Side-chain replacements in a nanobody against bacterial phosphocarrier protein

The target was bacterial phosphocarrier protein: MESRVSFLSTKMLTKEVTIINKLGLHARASAKLTRLANQFQSEVWLTRNGRKVNAKSIMGVMTLAANKGSIIEIEVAGIDEFEALQALTTLINDHFGEGE

The starting nanobody, numbered sequentially like the target, was: QVQLQESGGGLVQPGSSLRLSCAASGFTFGSHYMHWVRQAPGKGPEWVSIISKGGGPTNYATSVKGRFSISRDNPSKTLYLQMNSLRPEDSAVYYCARSAPVVLDDGLYRHEIDYRGQGTQVTVSS

This is the structural model for those sequences.
Amino acid sequence: MESRVSFLSTKMLTKEVTIINKLGLHARASAKLTRLANQFQSEVWLTRNGRKVNAKSIMGVMTLAANKGSIIEIEVAGIDEFEALQALTTLINDHFGEGE
Amino acid sequence: QVQLQESGGGLVQPGSSLRLSCAASGFTFGSHYMHWVRQAPGKGPEWVSIISKGGGPTNYATSVKGRFSISRDNPSKTLYLQMNSLRPEDSAVYYCARSAPVVLDDGLYRHEIDYRGQGTQVTVSS
């Protein structure tokens, strides 16, 4: 009984992150995000202002128009969901490797 | 008071399809991730499927993936489970369940079930 709730609740992770790089999710950052997301088996979805896109599609990611300061919600579901979420969060918090 | 009322269960033959519905009231339906859970006699509950609050991301137990499809209609506050290619091992009481976010870390959530309905019986037998 005790572990059944934990089992039932571990089927999707959600993380709110803030876009902190100067240019936001412009073409180069969006490509880096998409490329990283495609390394994982998990489904990865991004939501901003009610708009939901597949993180594995660069065209989808660019439609978010997420500027610096934008809050996005990452939803991850799959066998490697913790690893995928950690990698994506690290990339975003490292300014997509842009230095600013 | 949260209420979840399932319907659409019944007795069907193997290979049949059924569509379960769940009418929700007493909470903001579109703000919650929703699940289906099932329980066969003498067994513990088995998680079946989850759908995000906007209806985008979904996930399924491996035993039903490819045969079952979860969906929701937020304006009508209704959750659905389309069950195709039913097998005798799918026989169970099916429960609609709501979850709430549980904070794991700054801005990181998982979704834990906090309410379920009364259930609807699905029996697959020849």
């Amino acid at each position: 009984m005790e572990s059944r709730v934990s089992f039932l609740s571990t089927k999707m992770l959600t993380k709110e992150v803030t876009i902190i790089n100067k240019l936001g999710l412009h073409a180069r950052a969006s490509a880096k995000l998409t490329r990283l997301a495609n390394q994982f088996q998990s489904e990865v979805w991004l939501t901003r202002n009610g708009r939901k896109v597949n993180a594995k599609s660069i065209m989808g990611v660019m439609t978010l128009a997420a500027n610096k300061g934008s809050i996005i919600e990452i939803e991850v579901a799959g066998i490697d969901e913790f690893e995928a979420l950690q990698a994506l969060t690290t990339l975003i918090n490292d300014h997509f490797g842009e230095g600013e | 008071q949260v209420q979840l009322q399932e319907s659409g269960g019944g007795l069907v033959q193997p290979g049949s399809s059924l569509r379960l519905s769940c009418a929700a009231s007493g909470f903001t339906f579109g703000s919650h991730y929703m699940h289906w859970v099932r329980q066969a006699p003498g067994k513990g509950p088995e998680w079946v499927s989850i759908i995000s609050k906007g209806g985008g991301p979904t996930n399924y137990a491996t035993s039903v993936k490819g045969r079952f499809s979860i969906s929701r209609d937020n304006p009508s506050k209704t959750l659905y489970l389309q069950m195709n290619s039913l097998r005798p091992e799918d026989s169970a009481v099916y429960y609609c369940a709501r979850s709430a976010p549980v904070v794991l870390d700054d801005g990181l959530y998982r979704h834990e079930i906090d309410y379920r309905g009364q259930g609807t019986q699905v029996t697959v037998s020849s």

Nothing was measured at the bench; all structures and effects on binding were computed predictions.

The first mutant, Pro57Ser/His111Asp, ranked lower than the starting design. In CDR2, Pro57 had rested against target Met12, Trp45, Lys52 and Glu75, while His111 in CDR3 had touched the same methionine and hydrogen-bonded to target Thr14. The mutant could not be placed reliably, but exchanging both rings for small polar groups plausibly removed cover from that methionine.

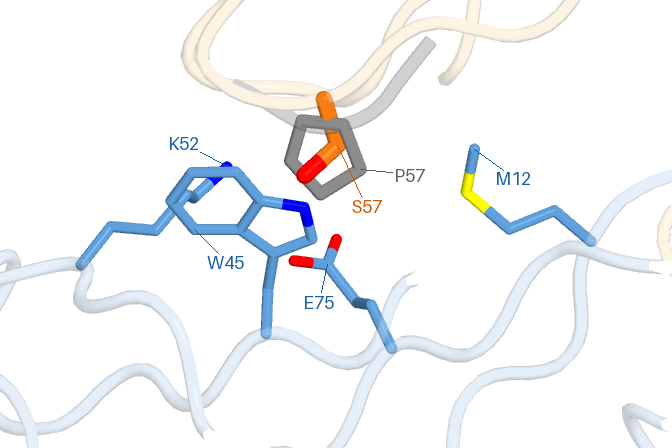
Pro57Ser laid onto the earlier pose, with the old side chain gray, the new one orange, and target Met12, Trp45, Lys52 and Glu75 blue. The close-ups each come from a single predicted structure, whose polar contacts are dashed; the text follows the consensus of the predictions, so the two can differ.

Tyr109Ser/His111Tyr/Glu112Thr, all in CDR3, was predicted to impair binding. Tyr109 had lain against target Thr14, pairing with it backbone to backbone, and Glu112 had only grazed target Ser9. No dependable pose emerged. Tyrosine may have been too long to reproduce the His111 hydrogen bond, though no single replacement could be blamed.

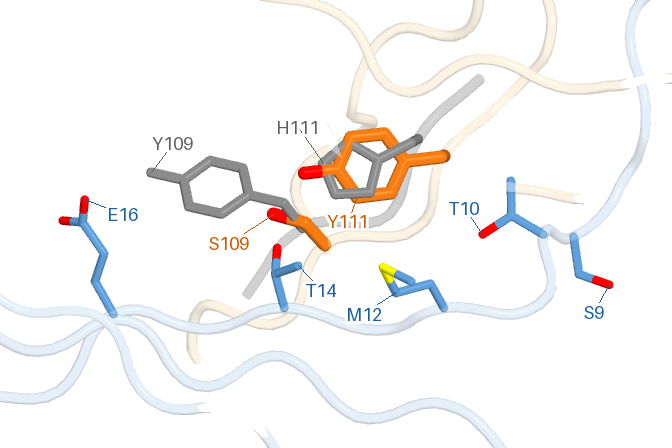
His111Tyr and Tyr109Ser near target Met12, Thr14 and Glu16.

Gly30Asp/Ser52Gly/Pro57Phe gave a predicted loss. Gly30 in CDR1 had made no lasting contact, but Ser52 in CDR2 had hydrogen-bonded to target Lys52. The new binding mode was uncertain; losing the serine hydroxyl and the rigid proline together may have loosened the loop.

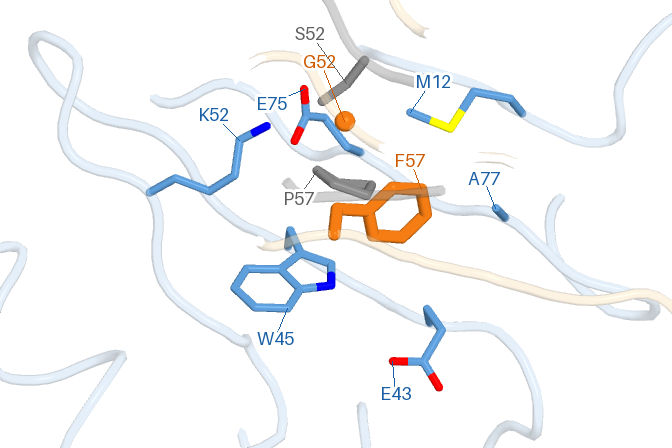
Pro57Phe and Ser52Gly near target Met12, Trp45, Lys52 and Glu75.

For Leu104Phe/Glu112Asp, the predicted effect was negative. These CDR3 residues had merely brushed target Leu13 and Ser9, respectively, and the mutant had no trustworthy pose, so the contacts did not explain the result.

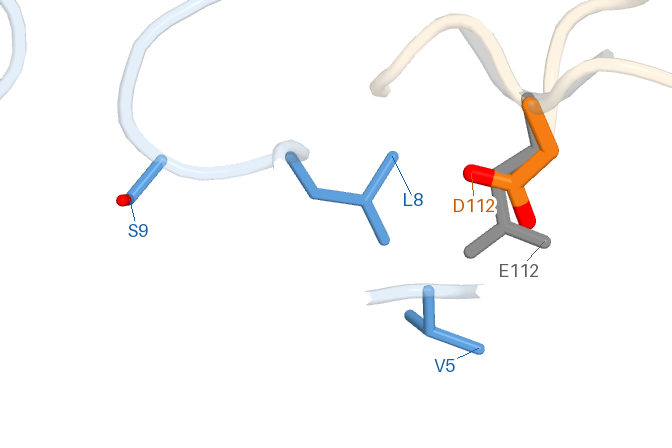
Glu112Asp near target Val5, Leu8 and Ser9.

Lys53Arg/Pro57Tyr/Glu112Thr was predicted to destabilize the complex. Lys53 in CDR2 had formed a salt bridge with target Glu73. Arginine kept the charge, which made the bulky tyrosine in place of Pro57 a likelier cause, although no firm pose was available to check this.

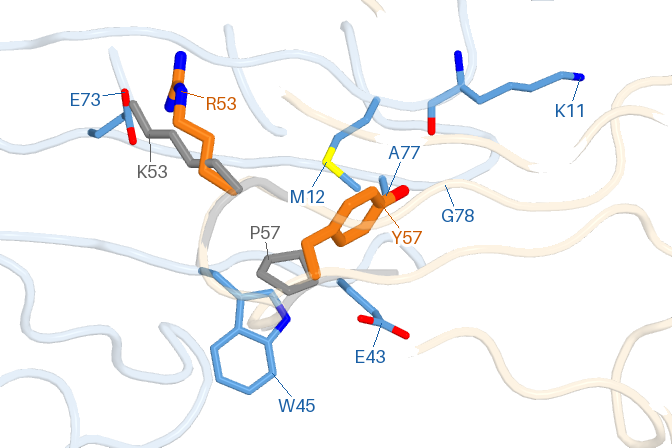
Pro57Tyr and Lys53Arg laid onto the earlier pose, near target Met12, Trp45 and Glu73.

Asp106Trp/Gly107Trp ranked below the starting design. This stretch of CDR3 had used its backbone to hydrogen-bond to target Lys15 and Glu16. Adjacent indole rings may have been hard to accommodate along that polar strand, but the mutant's placement was unresolved.

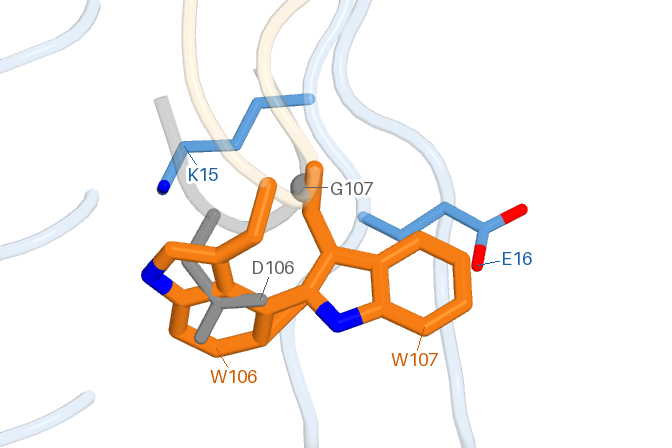
Gly107Trp and Asp106Trp beside target Lys15 and Glu16.

Pro57Gly/Arg110Pro brought a predicted loss. Arg110 in CDR3 had only skimmed target Ser9, Thr10, Met12 and Leu13, and new contacts could not be assigned. Glycine removed the packing surface of Pro57, while the new proline may have strained the backbone pairing of neighboring Tyr109.

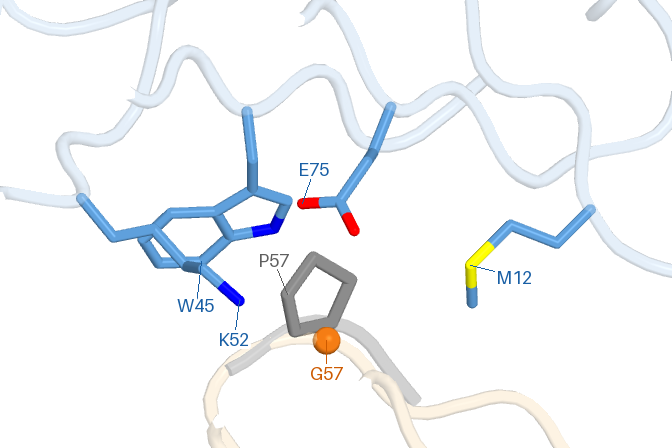
Pro57Gly laid onto the earlier pose, near target Met12, Trp45, Lys52 and Glu75.

Gly30Ser/Leu108Ile ranked about level with the start and was not carried forward. Ser30 stayed clear of the target. In CDR3, Leu108 had leaned on target Lys15 and Leu85, and isoleucine kept both while reaching target Leu13. That extra hydrophobic contact was perhaps offset elsewhere, since Gly107 lost its backbone bond to target Glu16 and binder Ile113 left target Leu8.

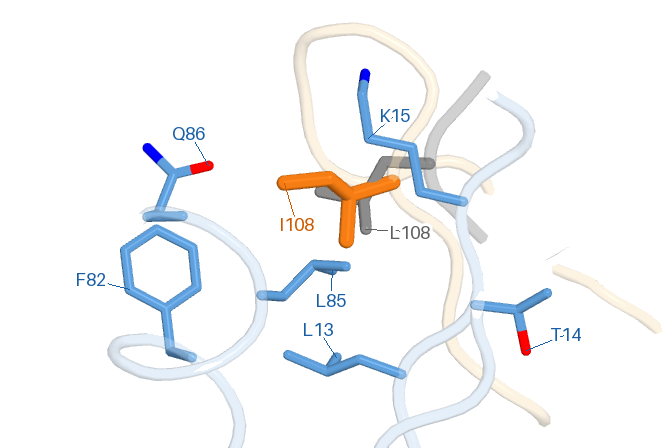
Leu108Ile among target Leu13, Lys15 and Leu85.

The predicted effect of Tyr33Thr/Tyr109Val was roughly neutral. Tyr33 in CDR1 had covered target Met12 and hydrogen-bonded to target Thr14 and Glu75, whereas the shorter threonine hardly reached the methionine. Val109 preserved both the packing and the backbone bond to target Thr14, so neither required an aromatic ring. Binder Gly107 and Leu108 lost contacts, but others may have compensated: Pro45 met target Phe7, Ser52 met target Met12, and Asp106 formed a salt bridge with target Lys15.

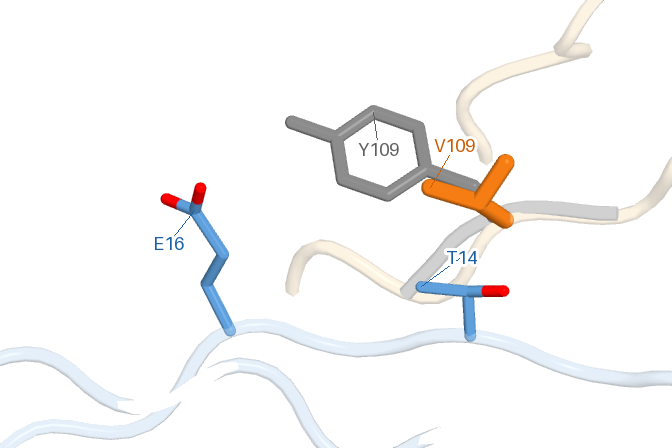
Tyr109Val beside target Thr14 and Glu16.

Thr58Val/Gly107Trp was predicted to impair binding. Thr58 in CDR2 had made only glancing contact with target Met12 and Glu43, and the mutant found no convincing pose. A second loss with Trp107 suggested that so large a ring fitted poorly there, although it was never tested alone.

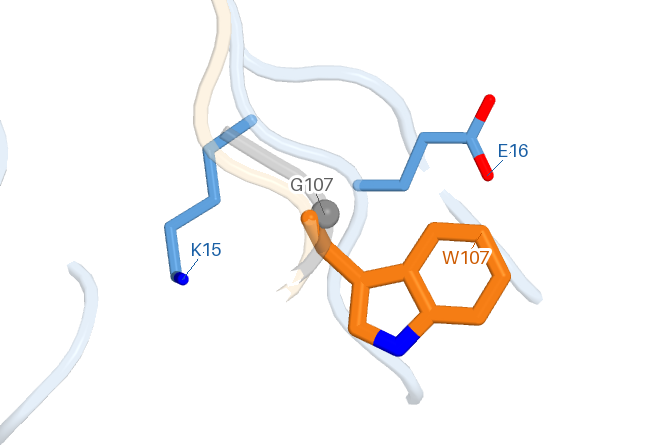
Gly107Trp beside target Lys15 and Glu16.

Gly56Ser/Pro57Gly ranked lower. Gly56 in CDR2 had scarcely met target Lys52, so it had little contact to lose. With the new geometry uncertain, the simplest inference was again that the loop missed the shape and stiffness of Pro57.

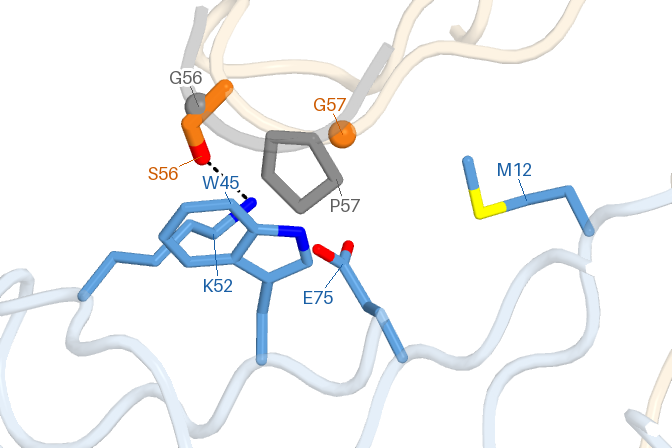
Pro57Gly and Gly56Ser near target Met12, Trp45, Lys52 and Glu75.

Gly54Asp/Leu108Ile/Arg110Tyr left predicted binding essentially unchanged. In CDR2, Asp54 turned a marginal contact with target Lys52 into packing and a salt bridge, but also sat near the like charge of target Glu75. Ile108 again reached target Leu13, Tyr110 settled against target Thr10, and Asp106 paired with the charge of target Lys15. Repulsion, together with loss of the Gly107 backbone bond and the Ile113 contact with target Leu8, may have cancelled these additions.

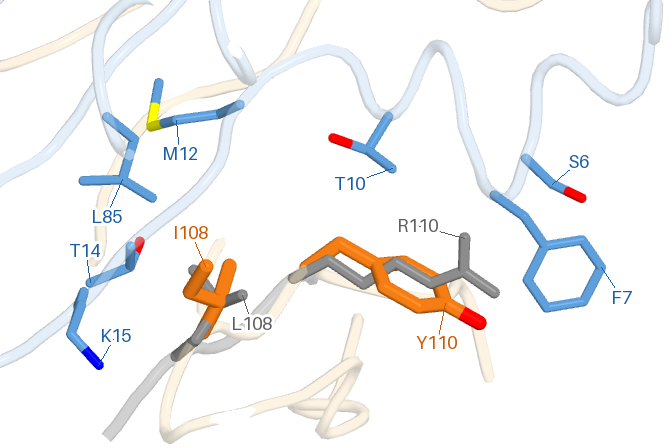
Leu108Ile and Arg110Tyr near target Thr10, Lys15 and Leu85.

Pro57Lys/Thr58Ile/Leu108Gln was predicted to destabilize the complex, leaving the start as the best design so far. No reliable pose was obtained. A flexible, charged chain replaced the compact Pro57, and a polar amide replaced the leucine facing target Leu85; either could have weakened hydrophobic packing.

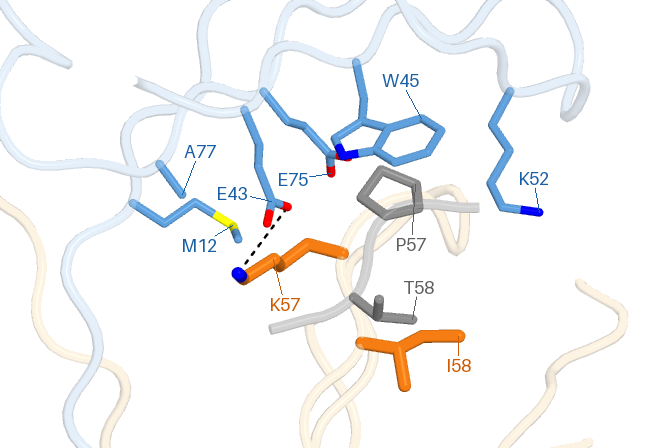
Pro57Lys and Thr58Ile near target Met12, Glu43 and Trp45.

Ser31Asp/Gly56Val/Leu108Ile produced a large predicted gain and became the best design so far. Asp31 in CDR1, like the serine before it, made no stable contact. Val56 laid its branched side chain against target Trp45, offering a nonpolar surface that glycine lacked, and its backbone hydrogen-bonded to target Lys52. Ile108 now lay against target Leu13 and Leu85, having left target Lys15.

The pose also shifted. Ser52 gained a hydrogen bond to target Glu75, and Pro57 exchanged target Lys52 for Glu43 and Ala77, while the Gly107 backbone bond and the Ile113 contact with target Leu8 disappeared. Because Ile108 had appeared in neutral mutants, Val56 was an attractive explanation, but no mutant isolated its contribution.

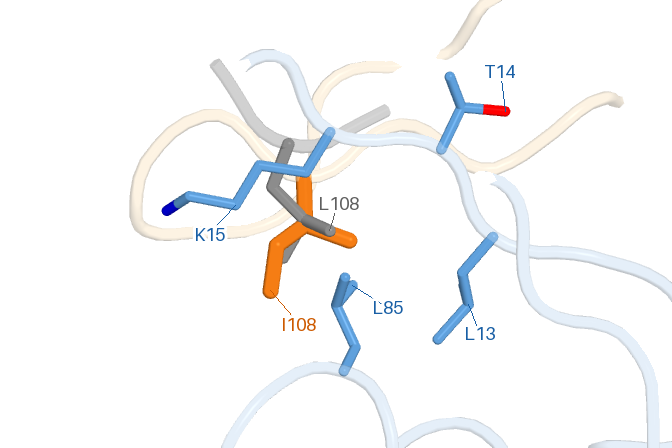
Leu108Ile among target Leu13, Thr14, Lys15 and Leu85.

On that background, Tyr33Phe/Gly107Gln/Tyr109His ranked about the same and was not kept. Lacking the hydroxyl, Phe33 gave up the hydrogen bonds to target Thr14 and Glu75 but sat against target Met12 and Thr14, suggesting that those bonds were dispensable. Gln107 touched the target strand only lightly, as glycine had. His109 lost its packing against target Thr14 yet retained the backbone bond, and binder Asn59 drew away from target Ala77.

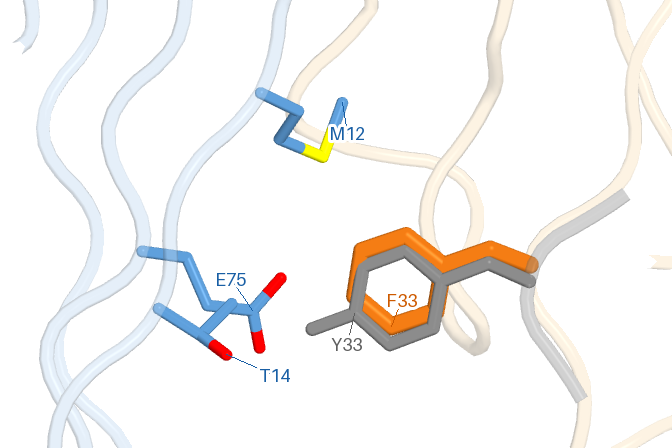
Tyr33Phe near target Met12, Thr14 and Glu75.

Gly54Asp/Val103Arg was predicted to improve binding over the best design so far, and both replacements were kept. Where glycine had hardly reached target Lys52, Asp54 lay against it and formed a salt bridge, this time without a close approach to target Glu75. Position 103 in CDR3 had no persistent contact before or after. At target Thr14, binder His111 gained packing while Tyr33 lost its hydrogen bond and Tyr109 its packing. A better-placed charge pair could account for the gain, although an indirect effect of Arg103 could not be excluded.

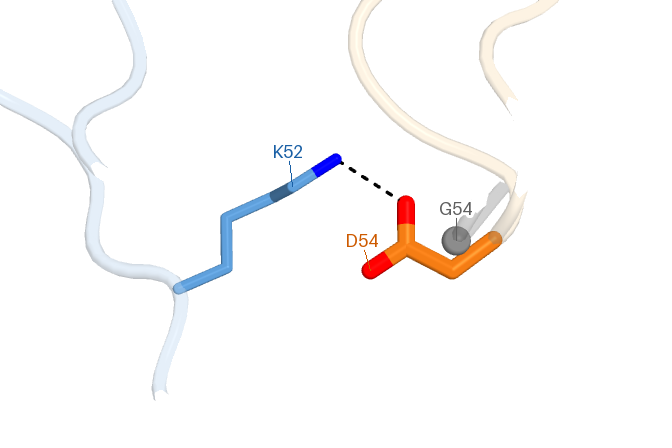
Gly54Asp beside target Lys52.

The best design overall carried Ser31Asp/Gly54Asp/Gly56Val/Val103Arg/Leu108Ile and ranked far higher than the start, with an interface predicted at moderate confidence. Its sequence was: QVQLQESGGGLVQPGSSLRLSCAASGFTFGDHYMHWVRQAPGKGPEWVSIISKDGVPTNYATSVKGRFSISRDNPSKTLYLQMNSLRPEDSAVYYCARSAPVRLDDGIYRHEIDYRGQGTQVTVSS

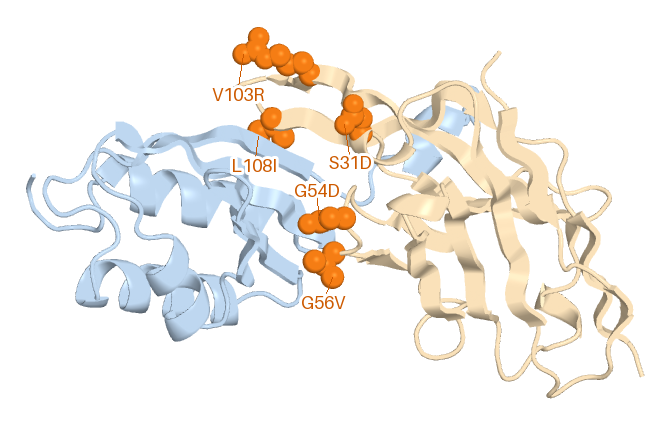
The whole final complex, with the target pale blue, the binder pale orange and the side chains that differ from the start as orange spheres.

Taken together, the predictions favored a compact CDR2 fitted against target Met12, Trp45, Lys52 and Glu75. On the binder, that meant proline at 57, a small branched hydrophobe at 56, a hydrogen-bonding serine at 52, and an acid at 54 that reached target Lys52 while avoiding target Glu75. Framework Trp47, along with Ile50 and Asn59, extended the contact over target Leu8, Lys11 and Met12. In CDR3, they favored an aliphatic residue at 108 against target Leu13 and Leu85, histidine at 111 beside target Thr14, and backbone bonds from 106 and 109 to the target strand. The side chains at binder positions 33 and 109 were more forgiving.

The predictions argued against replacing Pro57 or His111 and against tryptophan at 107, since every mutant with such a change ranked lower. All replacements came in combinations, so these preferences remained inferences, with keeping Pro57 the best supported.